# Side-chain substitutions in a minibinder against a carboxymuconolactone decarboxylase-like protein

The target was a carboxymuconolactone decarboxylase-like domain-containing protein, of which the sequence studied may represent a single domain. Its binding site combined a helical surface near the N-terminus with loops from both ends of the chain.

Target sequence: MNARLDYFANPVGGKFMRPLISAGKGLADSPLSLTIQELVRMRASQINGCAVCLDIHTKEAAAAGETDVRINLVAVWREATVFSEAERAALEVTEQACRMADGGGVTDEAWANAAKHFDEDQLAALVGVISLINAFNRVNAIVQNPGGDYRVGQFA

Starting minibinder, 85 residues: SKEEEVFMPLLRFQDKLAEEAGQKVKPSEQMKPGRSAESVVKSQMPFMSDEQLKKLLEMAEILEKEHGEARPPLERLKKWIRDLL

On the target, F8, A9, P11, G14, K15, R18, I21 and K25 formed the helical part of the site, while D6, N10, D149 and the stretch from R151 to A156 lay in loops. All structures and outcomes described here were computational predictions, and none was measured in a laboratory. Each variant was built from and compared with the best design at that point, termed the parent.

## 1. E29Y and L53Y

Together, E29Y and L53Y weakened predicted binding. In a binder loop, E29 had formed a salt bridge with target R151, whereas the uncharged tyrosine only rested against it. In helix 3, Y53 made fuller contact with target R18 than leucine had, but binder Q30 lost its packing against target Q154. The missing charge pair may have outweighed the added contact, although the substitutions were not tested separately.

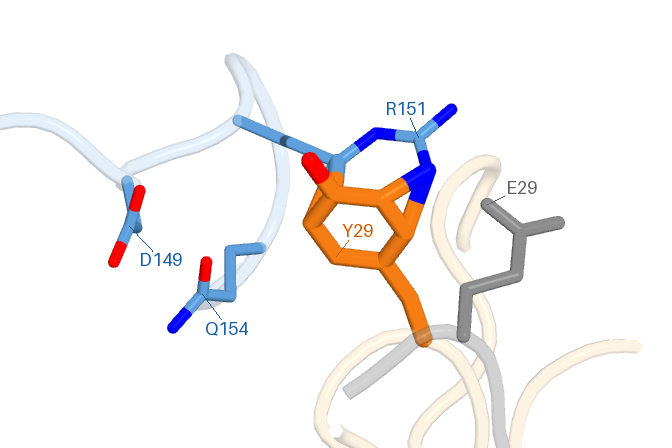
E29Y beside target D149, R151 and Q154, with the old side chain in gray, the new one in orange and target residues in blue. In every panel, a dashed line is a polar contact in that particular model; the text counts only contacts that most of the models share.

## 2. E29K and S39R

The computed verdict on E29K with S39R was reduced binding. In helix 2, arginine replaced the serine's hydrogen bond to target D6 with packing and a salt bridge, an apparently suitable exchange. Binder K29, however, lost the salt bridge to target R151 and scarcely reached that residue. Placing a positive charge near arginine was the more plausible liability.

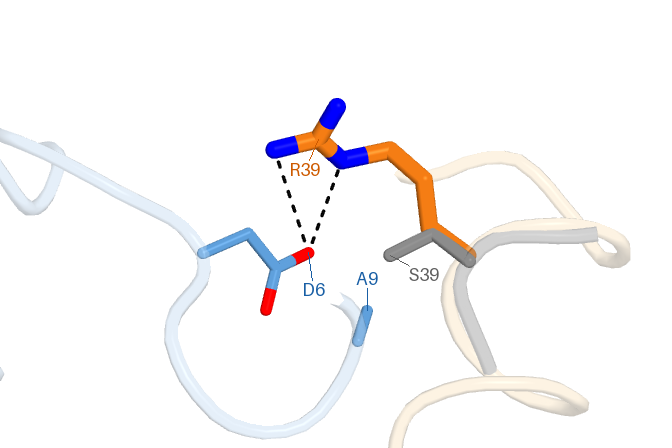
S39R with target D6 and A9.

## 3. M45A and M48Q

For modelled binding, the combination of M45A and M48Q was detrimental. Binder loop position 48 kept its backbone hydrogen bond to target R18, and the backbones of A45 and P46 in helix 2 gained bonds to the same arginine. These contacts did not explain the decline.

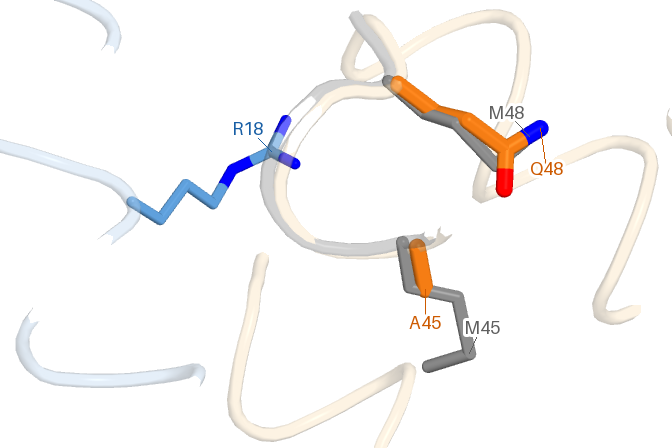
M45A and M48Q around target R18.

## 4. Q23N

Q23N yielded a binder predicted to grip the target about as firmly as the parent. The shorter amide lost this loop position's hydrogen bond to the backbone of target Q154 and only grazed target A156. Those interactions therefore seemed to contribute little, and the starting design remained the parent.

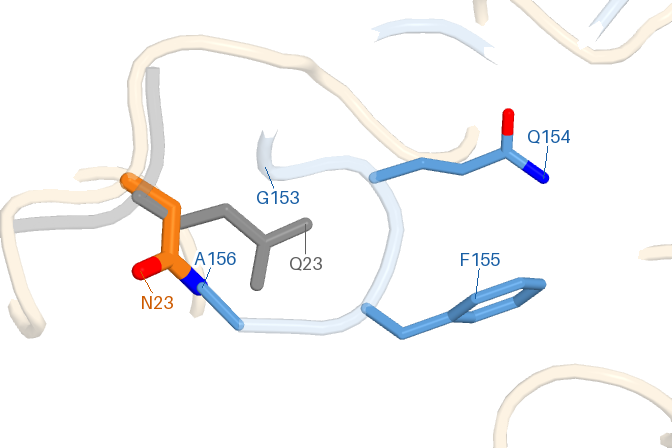
Q23N alongside target G153, Q154, F155 and A156.

## 5. F47L and D83R

When F47L and D83R were introduced, predicted binding declined. F47 in helix 2 had lain against a hydrophobic patch formed by target F8, I21 and F155, and the smaller leucine no longer reached I21. In helix 4, reversing the charge of D83 removed its salt bridge and packing with target K15. Binder Q30 also stopped packing against target Q154. Either substitution could have been responsible.

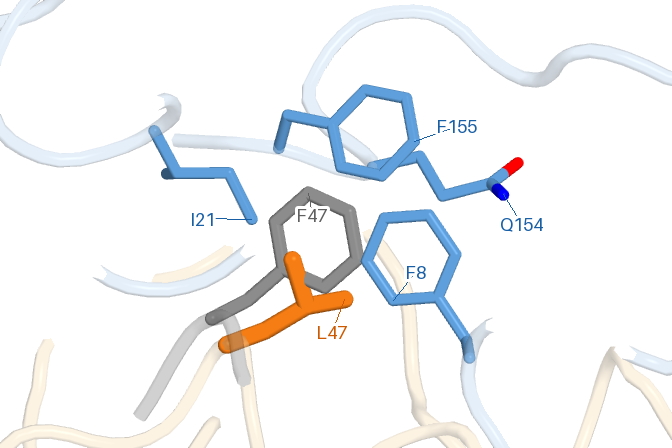
F47L among target F8, I21, Q154 and F155.

## 6. L53Q

The L53Q variant was expected to bind more weakly than the parent. Glutamine in helix 3 lay against target R18, which leucine had only brushed, but the backbone of binder L84 lost its hydrogen bond to that arginine. The polar replacement may have disturbed the arrangement around R18. As with tyrosine at this position, closer contact did not come with a better design.

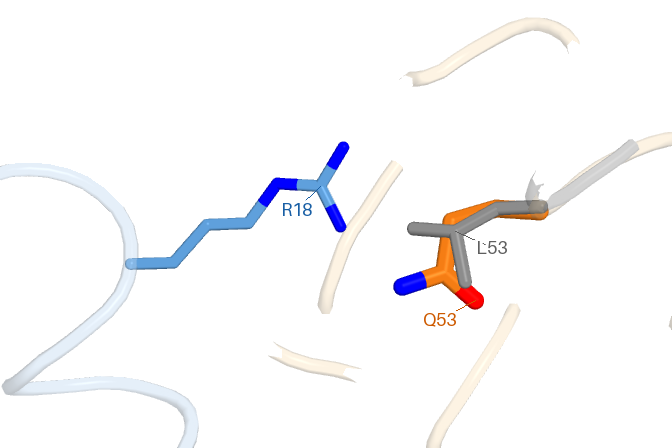
L53Q next to target R18.

## 7. W80F

W80F improved predicted binding. In helix 4, phenylalanine preserved the tryptophan's contacts with target A9, N10 and P11 and also reached G14. Elsewhere, binder S43 came to rest against target A9, and the backbone of binder P46 gained a hydrogen bond to target R18.

Alanine and glycine leave the target's main chain relatively exposed, and the smaller ring probably fitted this surface better, allowing helix 2 to settle against the target as well. This variant became the parent.

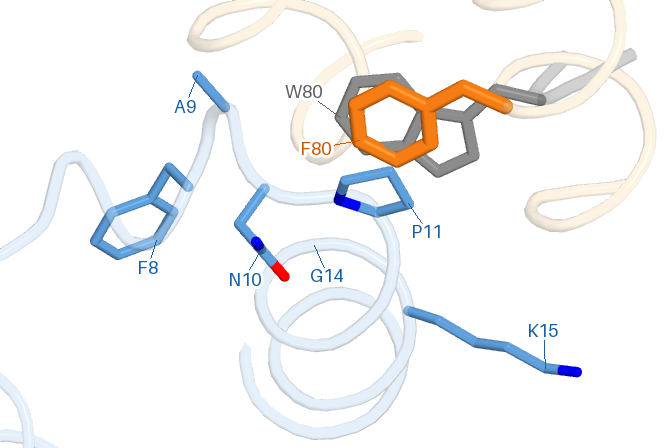
W80F with target F8, A9, N10, P11, G14 and K15.

## 8. V25Y and K42I

The verdict on V25Y with K42I was sharply reduced binding in the prediction. Binder loop residue V25 had nestled against target R151, G153 and Q154. Tyrosine lost the R151 contact, and nearby binder Q23 lost its packing against target A156. In helix 2, isoleucine met target A9 just as lysine had. The contacts suggested that the bulky ring fitted poorly between the loops, though a cost from removing the lysine could not be excluded.

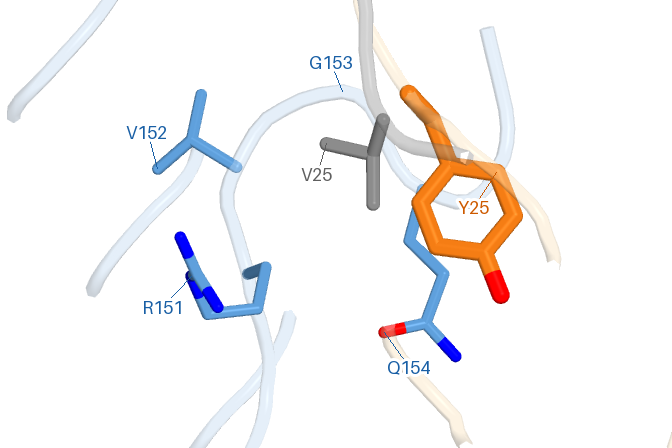
V25Y beside target R151, V152, G153 and Q154.

## 9. R35K and L53A

As far as computed binding went, R35K with L53A was strongly detrimental. In the parent, loop residue R35 formed a salt bridge with target D6. Lysine kept the charge but made no persistent contact, perhaps because it lacks the reach and forked hydrogen-bonding group of arginine. A53 likewise lost the leucine's slight contact with target R18.

The disturbance was widespread: binder V25 lost its packing against target R151, K32 its salt bridge to target D149, and S43 its packing against target A9. New contact between binder P46 and target R18 evidently did not compensate.

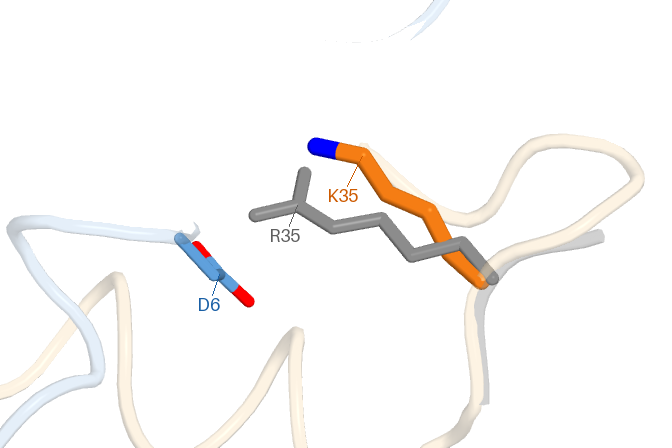
R35K near target D6.

## 10. Q23L and P46A

Q23L with P46A gave a binder whose predicted grip roughly matched the parent's. Leucine lay against target A156 as glutamine had. In helix 2, alanine gave up the proline's packing against target G14 and its backbone hydrogen bond to R18, leaving only glancing contacts with target F8, G14, R18 and I21. Binder K32 also lost packing against target D149, and S39 its hydrogen bond to target D6. The contacts did not reveal why these losses were tolerated, and neither substitution was retained.

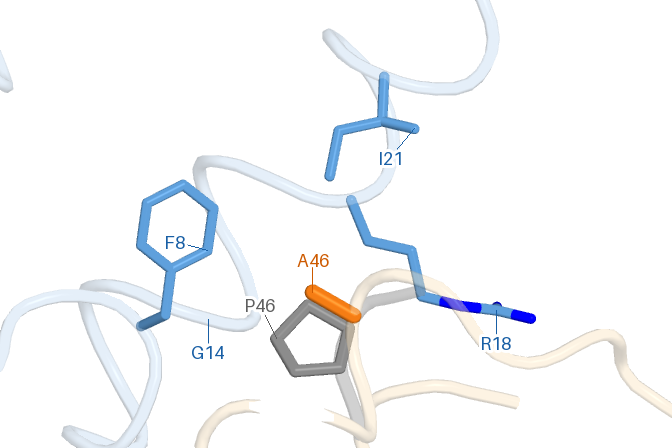
P46A with target F8, G14, R18 and I21.

## 11. F80Q and L84M

When F80Q and L84M were introduced into helix 4, modelled binding improved. Glutamine gave up much of the ring's packing but stayed against target P11 and formed a hydrogen bond to the backbone of A9. Methionine kept the leucine's packing and backbone hydrogen bond with target R18 while extending to G14. Binder P46 exchanged its hydrogen bond to R18 for packing, and binder L53 also settled against that arginine.

The substitutions may have been complementary, with the amide satisfying exposed target backbone and the flexible methionine covering the glycine vacated by the ring. Neither was tested alone, and both were carried into the new parent.

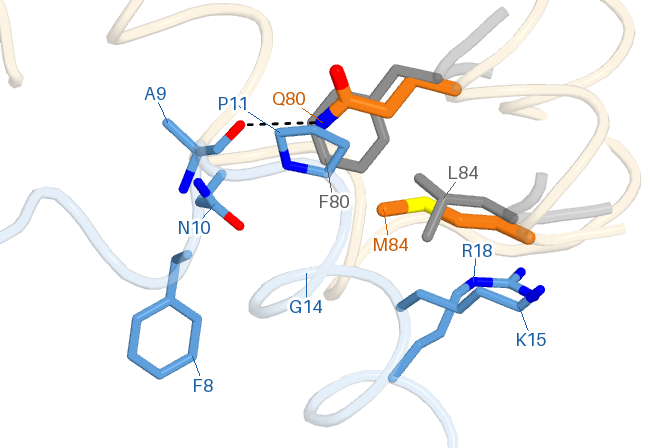
F80Q and L84M with target F8, A9, N10, P11, G14, K15 and R18.

## 12. M45F

The M45F variant was expected to bind about as tightly as the parent. Like methionine, phenylalanine at this helix 2 position only skimmed target R18, so the ring added no evident interface. Binder Q30 lost a hydrogen bond to target Q154, and L53 its packing against target R18, without apparent cost. The parent was kept.

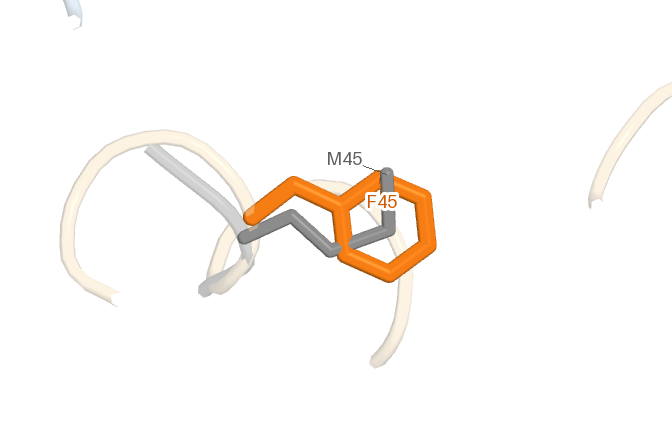
M45F, with no target residue close enough to be drawn.

## 13. D50Q and D83W

D50Q with D83W weakened computed binding. In helix 3, the neutral glutamine lost the aspartate's salt bridge to target R18. D83 made little contact with target K15 in this parent, whereas tryptophan spread across target P11, V12 and K15 and bonded to K15 through its backbone. A backbone hydrogen bond to R18 was also lost at binder M84 and gained at M45. The extra aromatic contact apparently failed to offset the changes around R18.

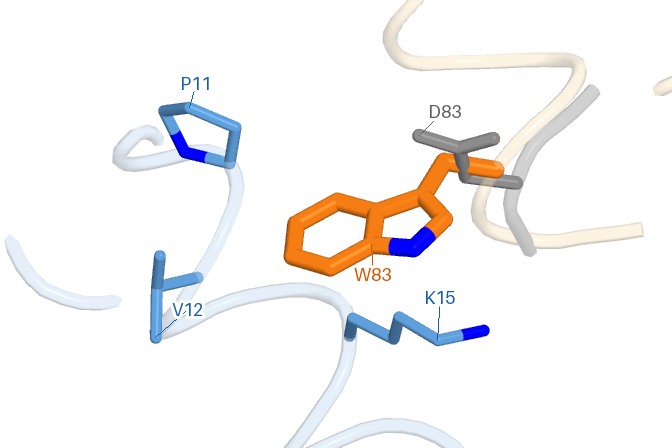
D83W beside target P11, V12 and K15.

## 14. E29I and Q80Y

The predicted verdict on E29I with Q80Y was greatly reduced binding. Isoleucine still touched target R151 but could not form the salt bridge, while tyrosine still touched target P11 but lost the hydrogen bond to the A9 backbone. Binder Q23 also lost its bond to the backbone of target Q154, and L53 its packing against target R18. Both substitutions removed a polar interaction and left only packing, so both may have contributed.

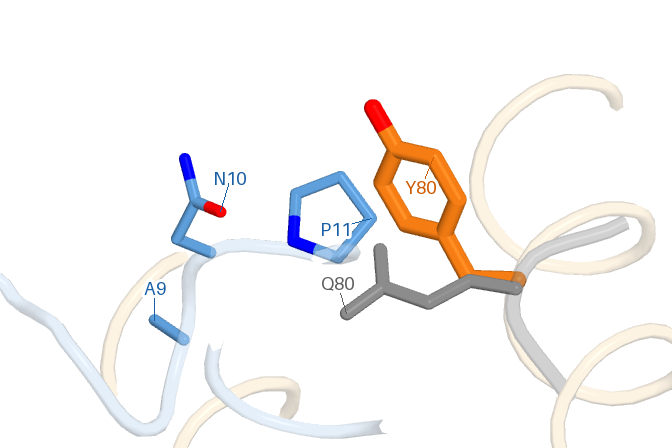
Q80Y with target A9, N10 and P11.

## 15. D50W

For modelled binding, D50W was detrimental. Tryptophan abolished the salt bridge to target R18 and made only marginal contact in its place. Binder L53 lost its packing against that arginine, although the backbone of binder P46 regained a hydrogen bond to it. This single substitution, consistent with the earlier variant containing D50Q, supported the inference that position 50 benefited from a negative charge facing R18.

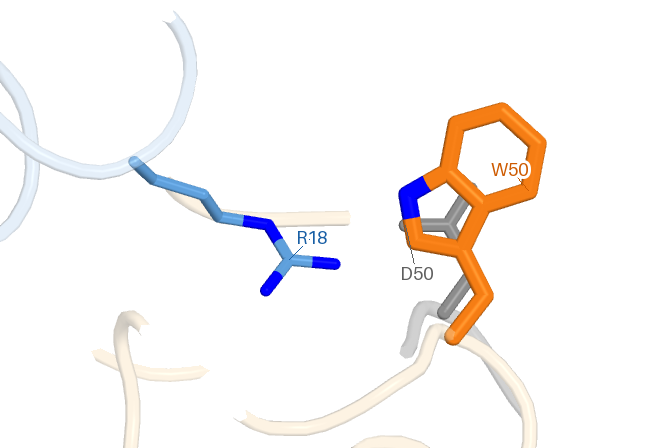
D50W next to target R18.

## 16. R35V and M45E

R35V with M45E yielded a binder predicted to grip the target far less firmly than the parent. The variant could not be placed reliably on the target, so its contacts could not be interpreted. Valine could not have preserved the salt bridge from binder R35 to target D6, which offered one explanation. Glutamate in place of M45, which had only grazed target R18, may also have played a part.

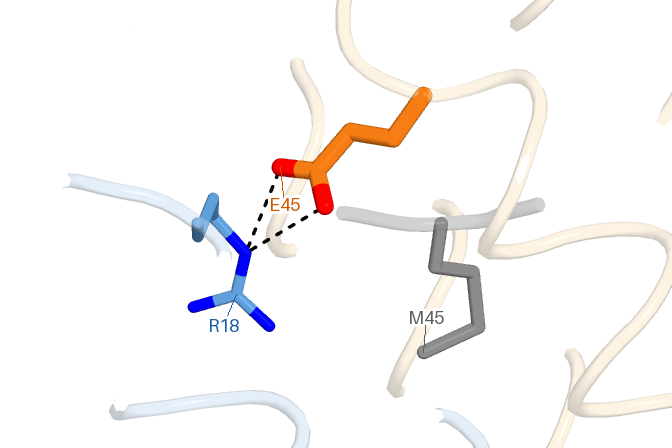
M45E with target R18.

## The final design and what the target favored

The best design was variant 11, which differed from the start by W80Q and L84M. It was predicted to bind far better than the starting design, and its interface was modelled with confidence.

Final sequence: SKEEEVFMPLLRFQDKLAEEAGQKVKPSEQMKPGRSAESVVKSQMPFMSDEQLKKLLEMAEILEKEHGEARPPLERLKKQIRDML

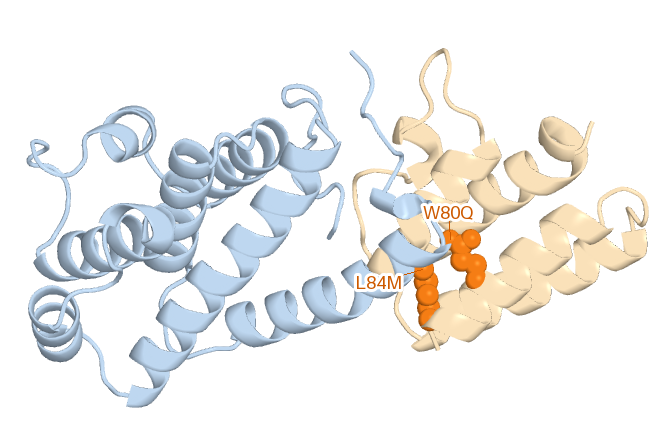
The final complex, with the target in pale blue, the binder in pale orange and the side chains changed by W80Q and L84M as orange spheres.

The predicted gains came from binder helix 4, opposite target A9, P11, G14 and R18. At position 80, the predictions favored phenylalanine over tryptophan, and favored still more a backbone-bonding glutamine paired with methionine at 84. They also favored designs that kept complementary charges: binder D50 against target R18, E29 against target R151, and R35 against target D6. Of these, only position 50 was tested alone.

Among the binder's nonpolar residues, the preferred designs kept a compact valine at 25 against the target's C-terminal loop, an aromatic ring at 47 across target F8, I21 and F155, and leucine at 53 beside target R18, although the evidence for 25 and 47 came from paired substitutions. Binder positions 23 and 46 tolerated the replacements tried, and 45 accepted phenylalanine. The predictions argued against neutralizing or reversing the charges at 29, 35 and 50, assuming that lysine could stand in for R35, placing a bulky ring at 25, or gaining contact area at the expense of an existing salt bridge.